Designing a minibinder for a Streptomyces DUF3846 protein

The target was a DUF3846 domain-containing protein from Streptomyces, or possibly one domain of it.

Target sequence: MPKTTTTTESYALLLRTDGTFELLDWPNGTHVHLNTLYKAIGCQNVAAVDITDKLTMWLDDEGLYNGSVVNRPATLLYAAHQPPHQLYYGHAVITGGTDRHGNTLGLTRDQVLELVEHHLMTLDIPIPAQRTN

Its site combined the edge of a β-sheet, a neighboring helix bearing both nonpolar and charged side chains, and the loop after that helix. The starting binder had 93 residues and met this surface with a short strand and three helices.

Starting sequence: SLVVSFTYEEFLNATDADIADLFPQLVPFFTEIFAREMRAVGGDEEKRRELREELREVIARLLRLSLRLARRARALRAARAAASGGGGRRRRR

Computed backbone of the complex, before any changes:
């Protein structure tokens, strides 16, 4: 099966706390990337969480302090690749990895498909519920 | 923007019809991605043919995913119904 062209690394995936998701543009250019994250997540400061060498998750750096809800999709995605050690809060944006120059890469089409399939196949998987107010 | 609006809570309470509505939402999501790739390829007919074949394969994969989700939702409903019927006479006095 032939692979897609190299120009397909231009997407990000927004995973909302209610389980809905949205495809975002991730064009080359560092100035656009931060604004995309701020608008999609609804915050003024972001933290990066490395899921793998090829997947980075971006969240509100102050999500727990801001009273944000647990992001079940993001938490399950992390747990699929790493030993879980915390819950993640607020909307999450998934991007590709980092190139040798420190630039955050977008997702390929195949990565988007794999992420969507994982998300939908885990809709019924429980995570520890947040019991505190 | 391309949004899929199927929520966690909707899946927990989903009927077969609700799950079937997921497939029509997924198709435009990936068709737009392929349309962008097709424009980038331009007139290279070999690559355009390859992309059309890949799109057909993705569409087929999305349909199978939707059918698996429908089976999963039915299994969850059946498990809940069996638990309710089995719990009608509880352990005790």
């Amino acid at each position: 099966m032939p692979k897609t062209t190299t120009t397909t690394e231009s997407y990000a995936l927004l995973l909302r706390t209610d389980g809905t998701f949205e495809l975002l543009d991730w064009p080359n250019g560092t100035h656009v990337h931060l604004n995309t994250l701020y608008k999609a997540i609804g915050c003024q400061n972001v933290a990066a969480v490395d899921i793998t060498d090829k997947l980075t998750m971006w969240l509100d750096d102050e999500g727990l302090y801001n009273g944000s809800v647990v992001n079940r999709p993001a938490t399950l995605l992390y747990a699929a690749h790493q030993p879980p050690h915390q819950l993640y809060y607020g909307h999450a944006v998934i991007t590709g990895g980092t190139d040798r120059h420190g630039n955050t890469l977008g997702l390929t089409r195949d990565q988007v498909l794999e992420l969507v399939e994982h998300h939908l196949m885990t809709l019924d998987i429980p995570i520890p519920a947040q019991r505190t107010n | 923007s391309l949004v899929v609006s199927f929520t966690y809570e909707e899946f927990l309470n989903a009927t077969d019809a609700d799950i079937a509505d997921l497939f029509p939402q997924l198709v435009p999501f990936f068709t737009e991605i392929f349309a962008r790739e097709m424009r980038a390829v331009g007139g290279d007919e070999e690559k355009r043919r390859e992309l059309r074949e890949e799109l057909r394969e993705v569409i087929a994969r999305l349909l199978r995913l939707s059918l698996r989700l429908a089976r999963r939702a039915r299994a969850l409903r059946a498990a809940r119904a069996a638990a309710s019927g089995g719990g009608g006479r509880r352990r005790r006095r």

All structures and changes in binding were computed, and none was checked by experiment. Each candidate was made from, and compared with, the best design up to that point, called the parent. Edited positions always belong to the binder, and the residues they touch to the target.

1. The first candidate combined Ser1Asp and Glu37Tyr. Ser1 had rested against Glu22, while Glu37, in the second helix, had touched Thr8 and formed a salt bridge with Arg109. The edits were predicted to destabilize the complex greatly and were dropped. No reliable binding geometry emerged. Tyrosine cannot supply the lost charge, and aspartate might repel Glu22, so either edit could have been responsible.

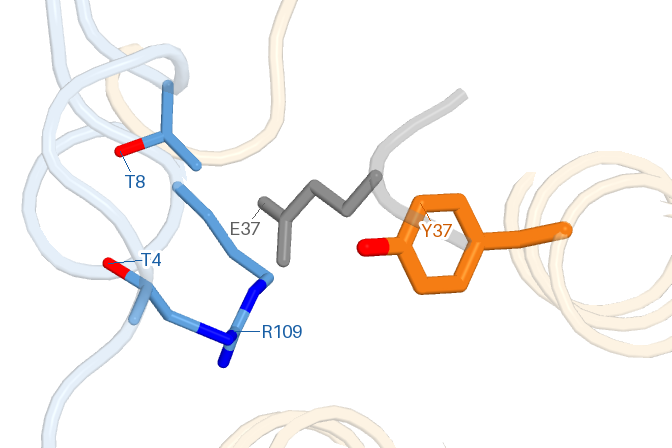
Glu37Tyr is overlaid on the parent's pose near Thr4, Thr8 and Arg109, with the old side chain gray, the new one orange and target residues blue. In every panel, a dashed line is a polar contact in that particular model; the discussion ignores those that don't recur across predictions.

2. Phe34Trp and Val58Lys altered second- and third-helix residues that had lain against Arg109 and Leu113, respectively. The predicted effect was negative, and the parent was retained. Trp34 found no lasting contact. Lys58 still touched Leu113 and paired with Asp110, but placed positive charge near Arg109. Several nonpolar contacts elsewhere disappeared, suggesting that the larger side chains disturbed the fit.

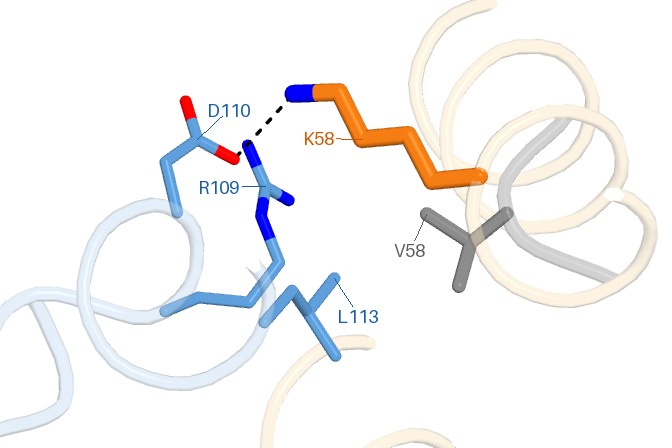
Val58Lys is shown with Arg109, Asp110 and Leu113.

3. Leu2His and Val3Arg changed the strand, where Leu2 had packed against Leu23 and shared a backbone hydrogen bond with it, and Val3 had touched Glu22. Predicted stability was essentially unchanged, and neither edit was kept. His2 only grazed the target's strand, and Arg3 lay against the like-charged Arg16. This end of the binder appeared tolerant.

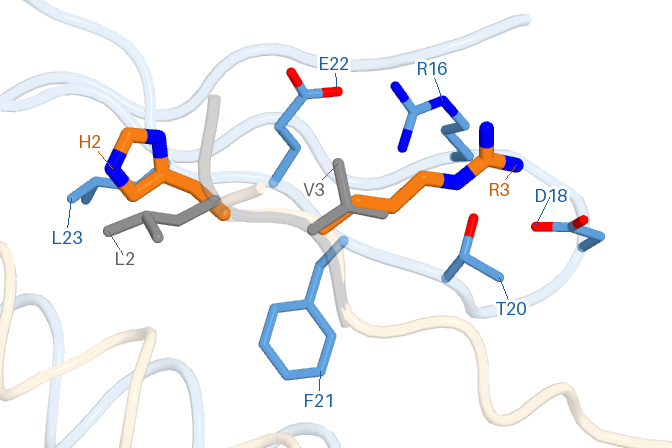
Val3Arg and Leu2His are shown with Arg16, Phe21, Glu22 and Leu23.

4. Val4Ile enlarged a strand residue that had met Phe21 through both packing and a backbone hydrogen bond. The predicted effect was neutral, so valine stayed. Isoleucine preserved both interactions, plausibly because it is also β-branched and well suited to a strand.

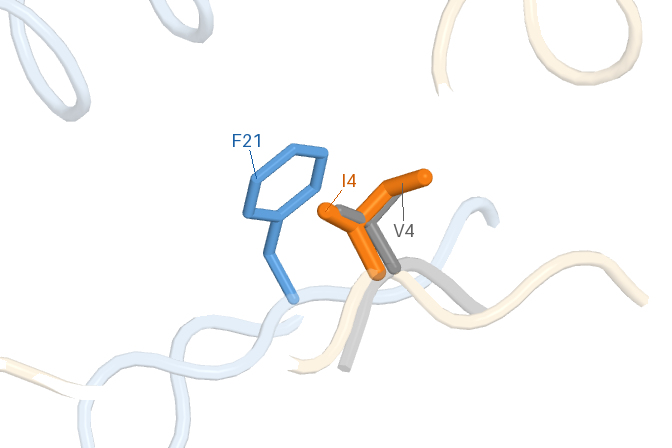
Val4Ile is shown with Phe21.

5. Tyr8Arg was paired with Glu54Asp. Tyr8, in the first helix, had contacted the target's Arg72, Leu123 and Asp124; Glu54, in the third, had formed a salt bridge with Arg109. This candidate was predicted to stabilize the complex and became the parent. Asp54 maintained the bridge. Arg8 kept the tyrosine's neighbors and added hydrogen bonds to the backbone of Leu123, Asp124 and Ile125, while the binder's Leu12 gained contact with Asp124. Arginine's several hydrogen-bond donors may have outweighed its closeness to the positive Arg72, although this comparison alone could not separate the edits.

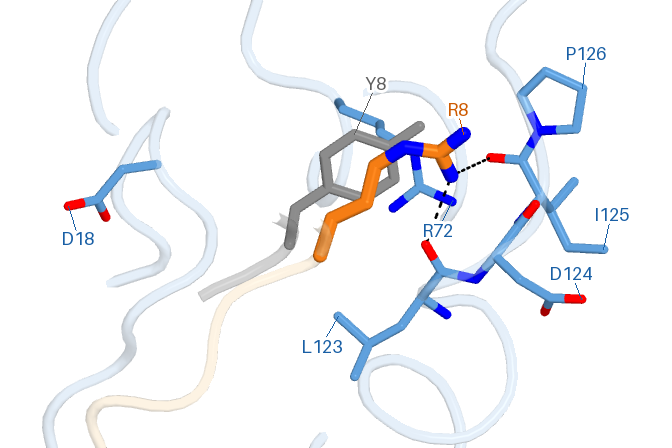
Tyr8Arg is shown with the target's Arg72, Leu123, Asp124 and Ile125.

6. Phe29Met and Phe30Ser replaced adjacent rings in the second helix. Phe29 had contacted Leu13, Phe21, Glu22, Leu23 and Val112, and Phe30 had covered Val112 and Leu113. The predicted effect was strongly negative, and the candidate was discarded. The model could not place the binder with confidence. A flexible methionine and a small, polar serine probably failed to fill the hydrophobic surface between the target's sheet and helix.

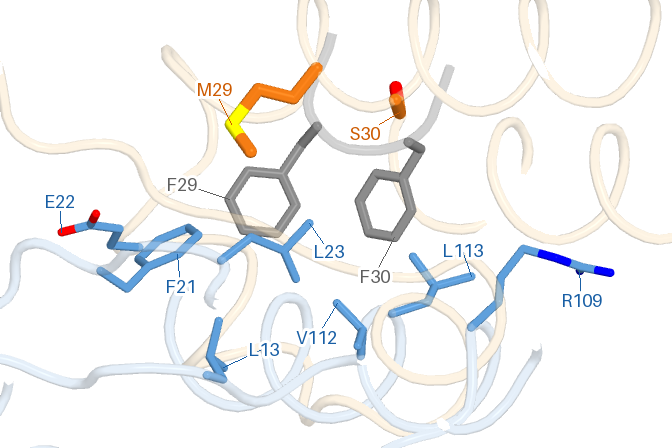
Phe29Met and Phe30Ser are overlaid on the parent's pose near Leu13, Phe21, Leu23, Val112 and Leu113.

7. Phe6Leu accompanied Glu37Tyr. Phe6, in the loop after the strand, had leaned on Leu123, and Glu37 had been paired with Arg109. A large destabilization was predicted, leaving the parent in place. Again no dependable pose was found. The recurrence cast suspicion on Tyr37, without excluding a cost from the smaller residue at position 6.

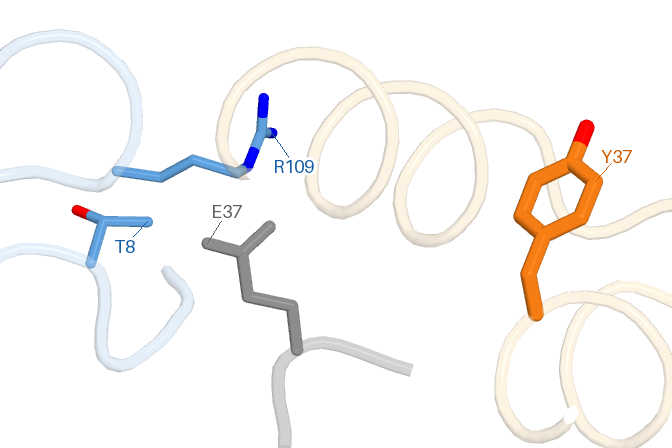
Glu37Tyr is overlaid on the parent's pose near Thr8 and Arg109.

8. Leu67Arg changed a third-helix residue with no persistent target contact. It made no appreciable difference to predicted stability and was not adopted. The arginine also stayed clear of the target, which likely explained the indifference.

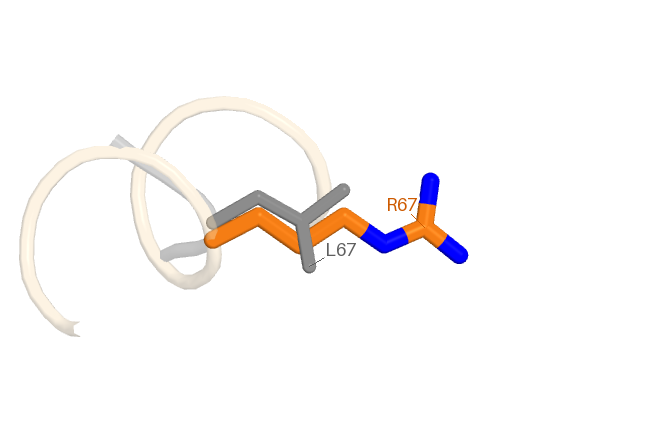
Leu67Arg is shown, with no target residue near enough to draw.

9. Lys47Arg and Arg61Lys exchanged basic residues in the third helix. Lys47 had been away from the interface, whereas Arg61 had lain against Leu113 and formed a salt bridge with Glu117. The predicted effect was negligible, and the parent stood. Arg47 made no lasting contact, and Lys61 merely brushed Leu113, suggesting that the lost bridge had contributed little.

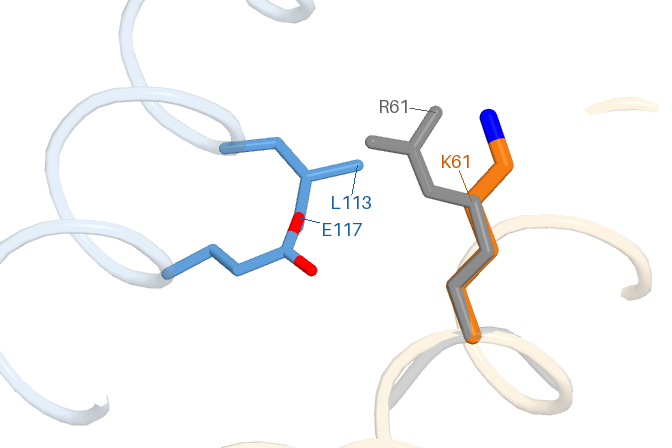
Arg61Lys is shown with Leu113 and Glu117.

10. Leu2Phe and Glu37Leu came next. Leu2 had been hydrogen-bonded through its backbone to Leu23, and had packed against it; Glu37 had bridged to Arg109. The pair was predicted to destabilize the complex and was set aside. Phe2 retained only the backbone bond, and Leu37 left Arg109, just skimming Thr8. Every candidate lacking Glu37 had now fared worse, consistent with a need for its charge, though each carried a second edit.

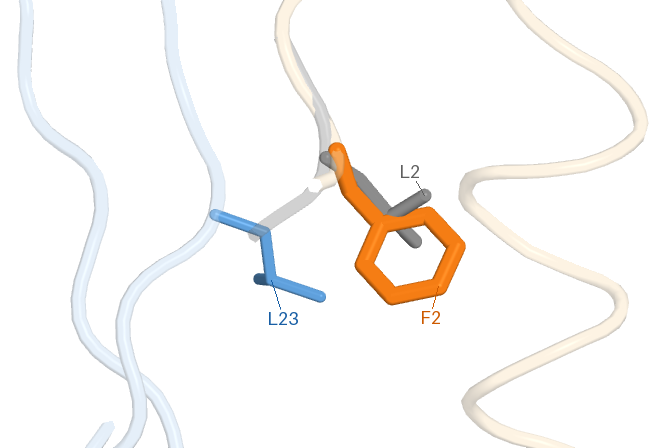
Leu2Phe is shown with Leu23.

11. Phe30Leu and Arg36Tyr both lay in the second helix. Phe30 had covered Val112 and Leu113, while Arg36 had touched Tyr11 and formed a salt bridge with Asp25. Their predicted effect was negative, so neither was carried forward. Leu30 no longer held contact with the target. Tyr36 packed against Thr8, Ser10 and Tyr11 and hydrogen-bonded to Ser10, but this apparently did not repay the combined loss of ring packing and salt bridge.

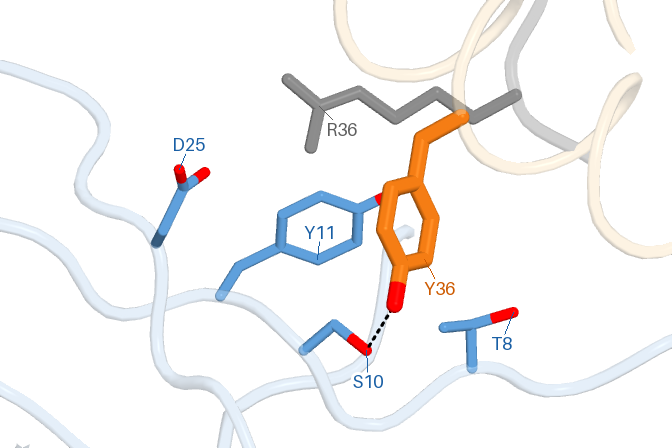
Arg36Tyr is shown with Thr8, Ser10, Tyr11 and Asp25.

12. Pro28Arg replaced a second-helix residue that had made no sustained contact with the target. The edit was predicted to stabilize the complex greatly, and this candidate became the parent. Arg28 made no sustained contact either, and the binder's Ser1 lost touch with Glu22, so contacts did not explain the gain. Proline lacks a backbone amide hydrogen and can distort a helix; removing it may have steadied the segment carrying Phe29 and Phe30.

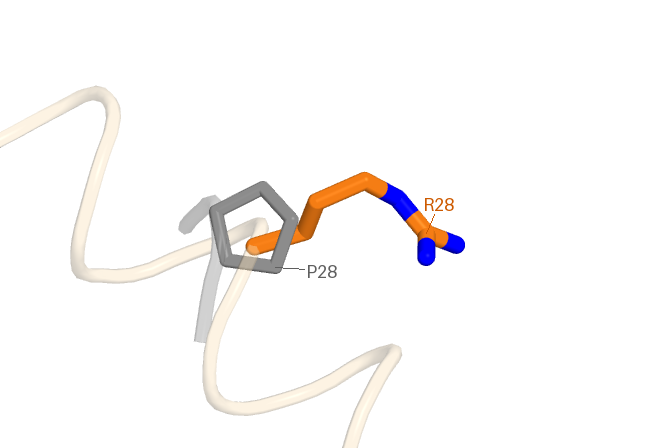
Pro28Arg is shown, with no target residue near enough to draw.

13. Arg72Asn shortened a residue in the binder's third helix that had formed a salt bridge with Asp124. Predicted stability hardly moved, and arginine was retained. Asn72 only grazed Met121, and the binder's Arg8 and Leu12 stopped packing against Asp124. These peripheral contacts therefore seemed dispensable.

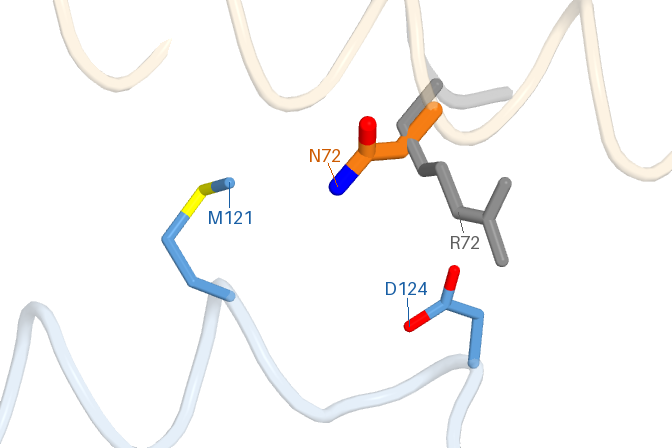
The binder's Arg72Asn is shown with Met121 and Asp124.

14. Phe6Tyr was combined with Leu69Val. Phe6 had rested on Leu123, and Leu69, in the third helix, on Leu120 and Met121. The predicted effect was about neutral, and the parent continued. Tyr6 made only glancing contacts, while Val69 kept Leu120 alone. The binder's strand also slipped: Val3 replaced Val4 as the backbone partner of Phe21, and Leu2 lost its bond to Leu23. The sheet edge apparently accepted more than one alignment.

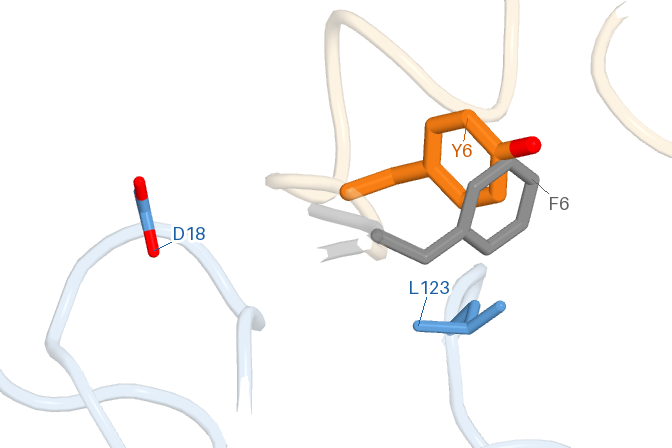
Phe6Tyr is shown near Asp18 and Leu123, with the parent overlaid on the new pose.

15. Asp54Glu restored the original residue at a position paired with Arg109. No meaningful change in stability was predicted, so aspartate remained. Glutamate formed the same salt bridge. Since either acid served here, the gain in the fifth candidate probably came from Tyr8Arg.

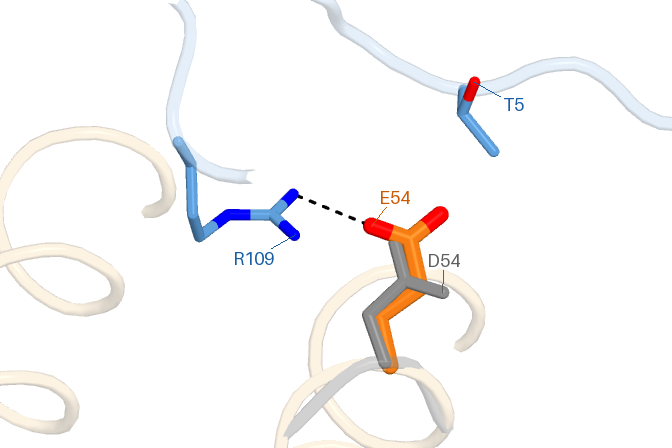
Asp54Glu is shown with Thr5 and Arg109.

16. Arg61Lys, now made alone, altered the residue that had touched Leu113 and paired with Glu117. Its predicted effect was again neutral, and it was not kept. Lysine barely reached either partner, supporting the inference that this bridge mattered little.

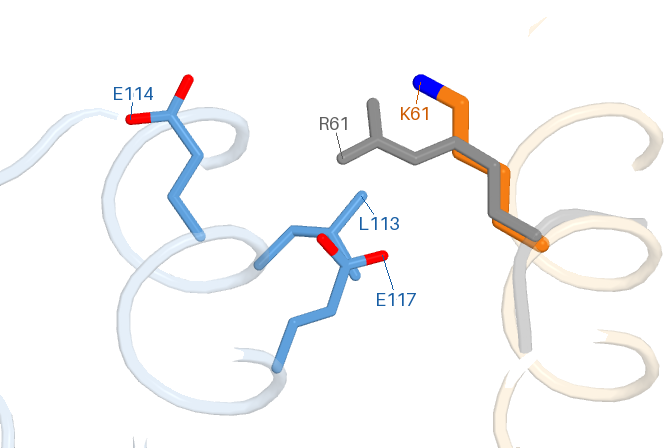
Arg61Lys is shown with Leu113, Glu114 and Glu117.

The best design was the twelfth candidate, carrying Tyr8Arg, Pro28Arg and Glu54Asp. Its interface was modelled with confidence, and its complex was predicted to be far more stable than the starting one.

Final sequence: SLVVSFTREEFLNATDADIADLFPQLVRFFTEIFAREMRAVGGDEEKRRELREDLREVIARLLRLSLRLARRARALRAARAAASGGGGRRRRR

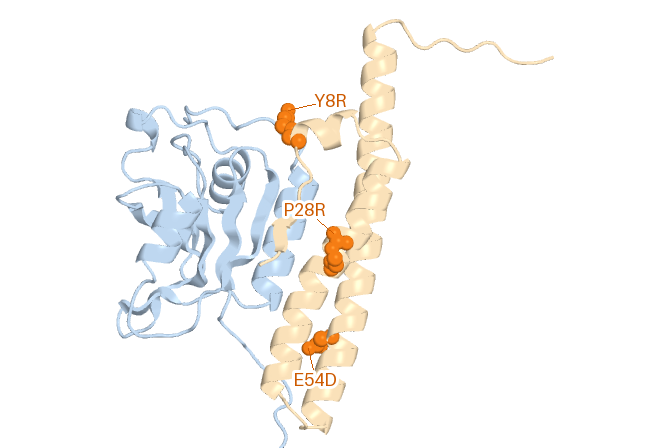
The final complex is shown with the target pale blue, the binder pale orange and side chains that differ from the start as orange spheres.

For this target, the predictions favored large hydrophobic rings at binder positions 29 and 30, covering the target's Phe21, Leu23, Val112 and Leu113, with arginine rather than proline just before them. They favored acids facing Arg109, namely glutamate at 37 and either acid at 54, and arginine at 8 to hydrogen-bond with the backbone of the target's Leu123 and Asp124. The binder's strand and its salt bridges from positions 61 and 72 were more forgiving. Changes to avoid, all judged from paired edits, were shrinking the central rings, removing the charge at 36 or 37, and crowding the Arg109 region with tryptophan at 34 and lysine at 58.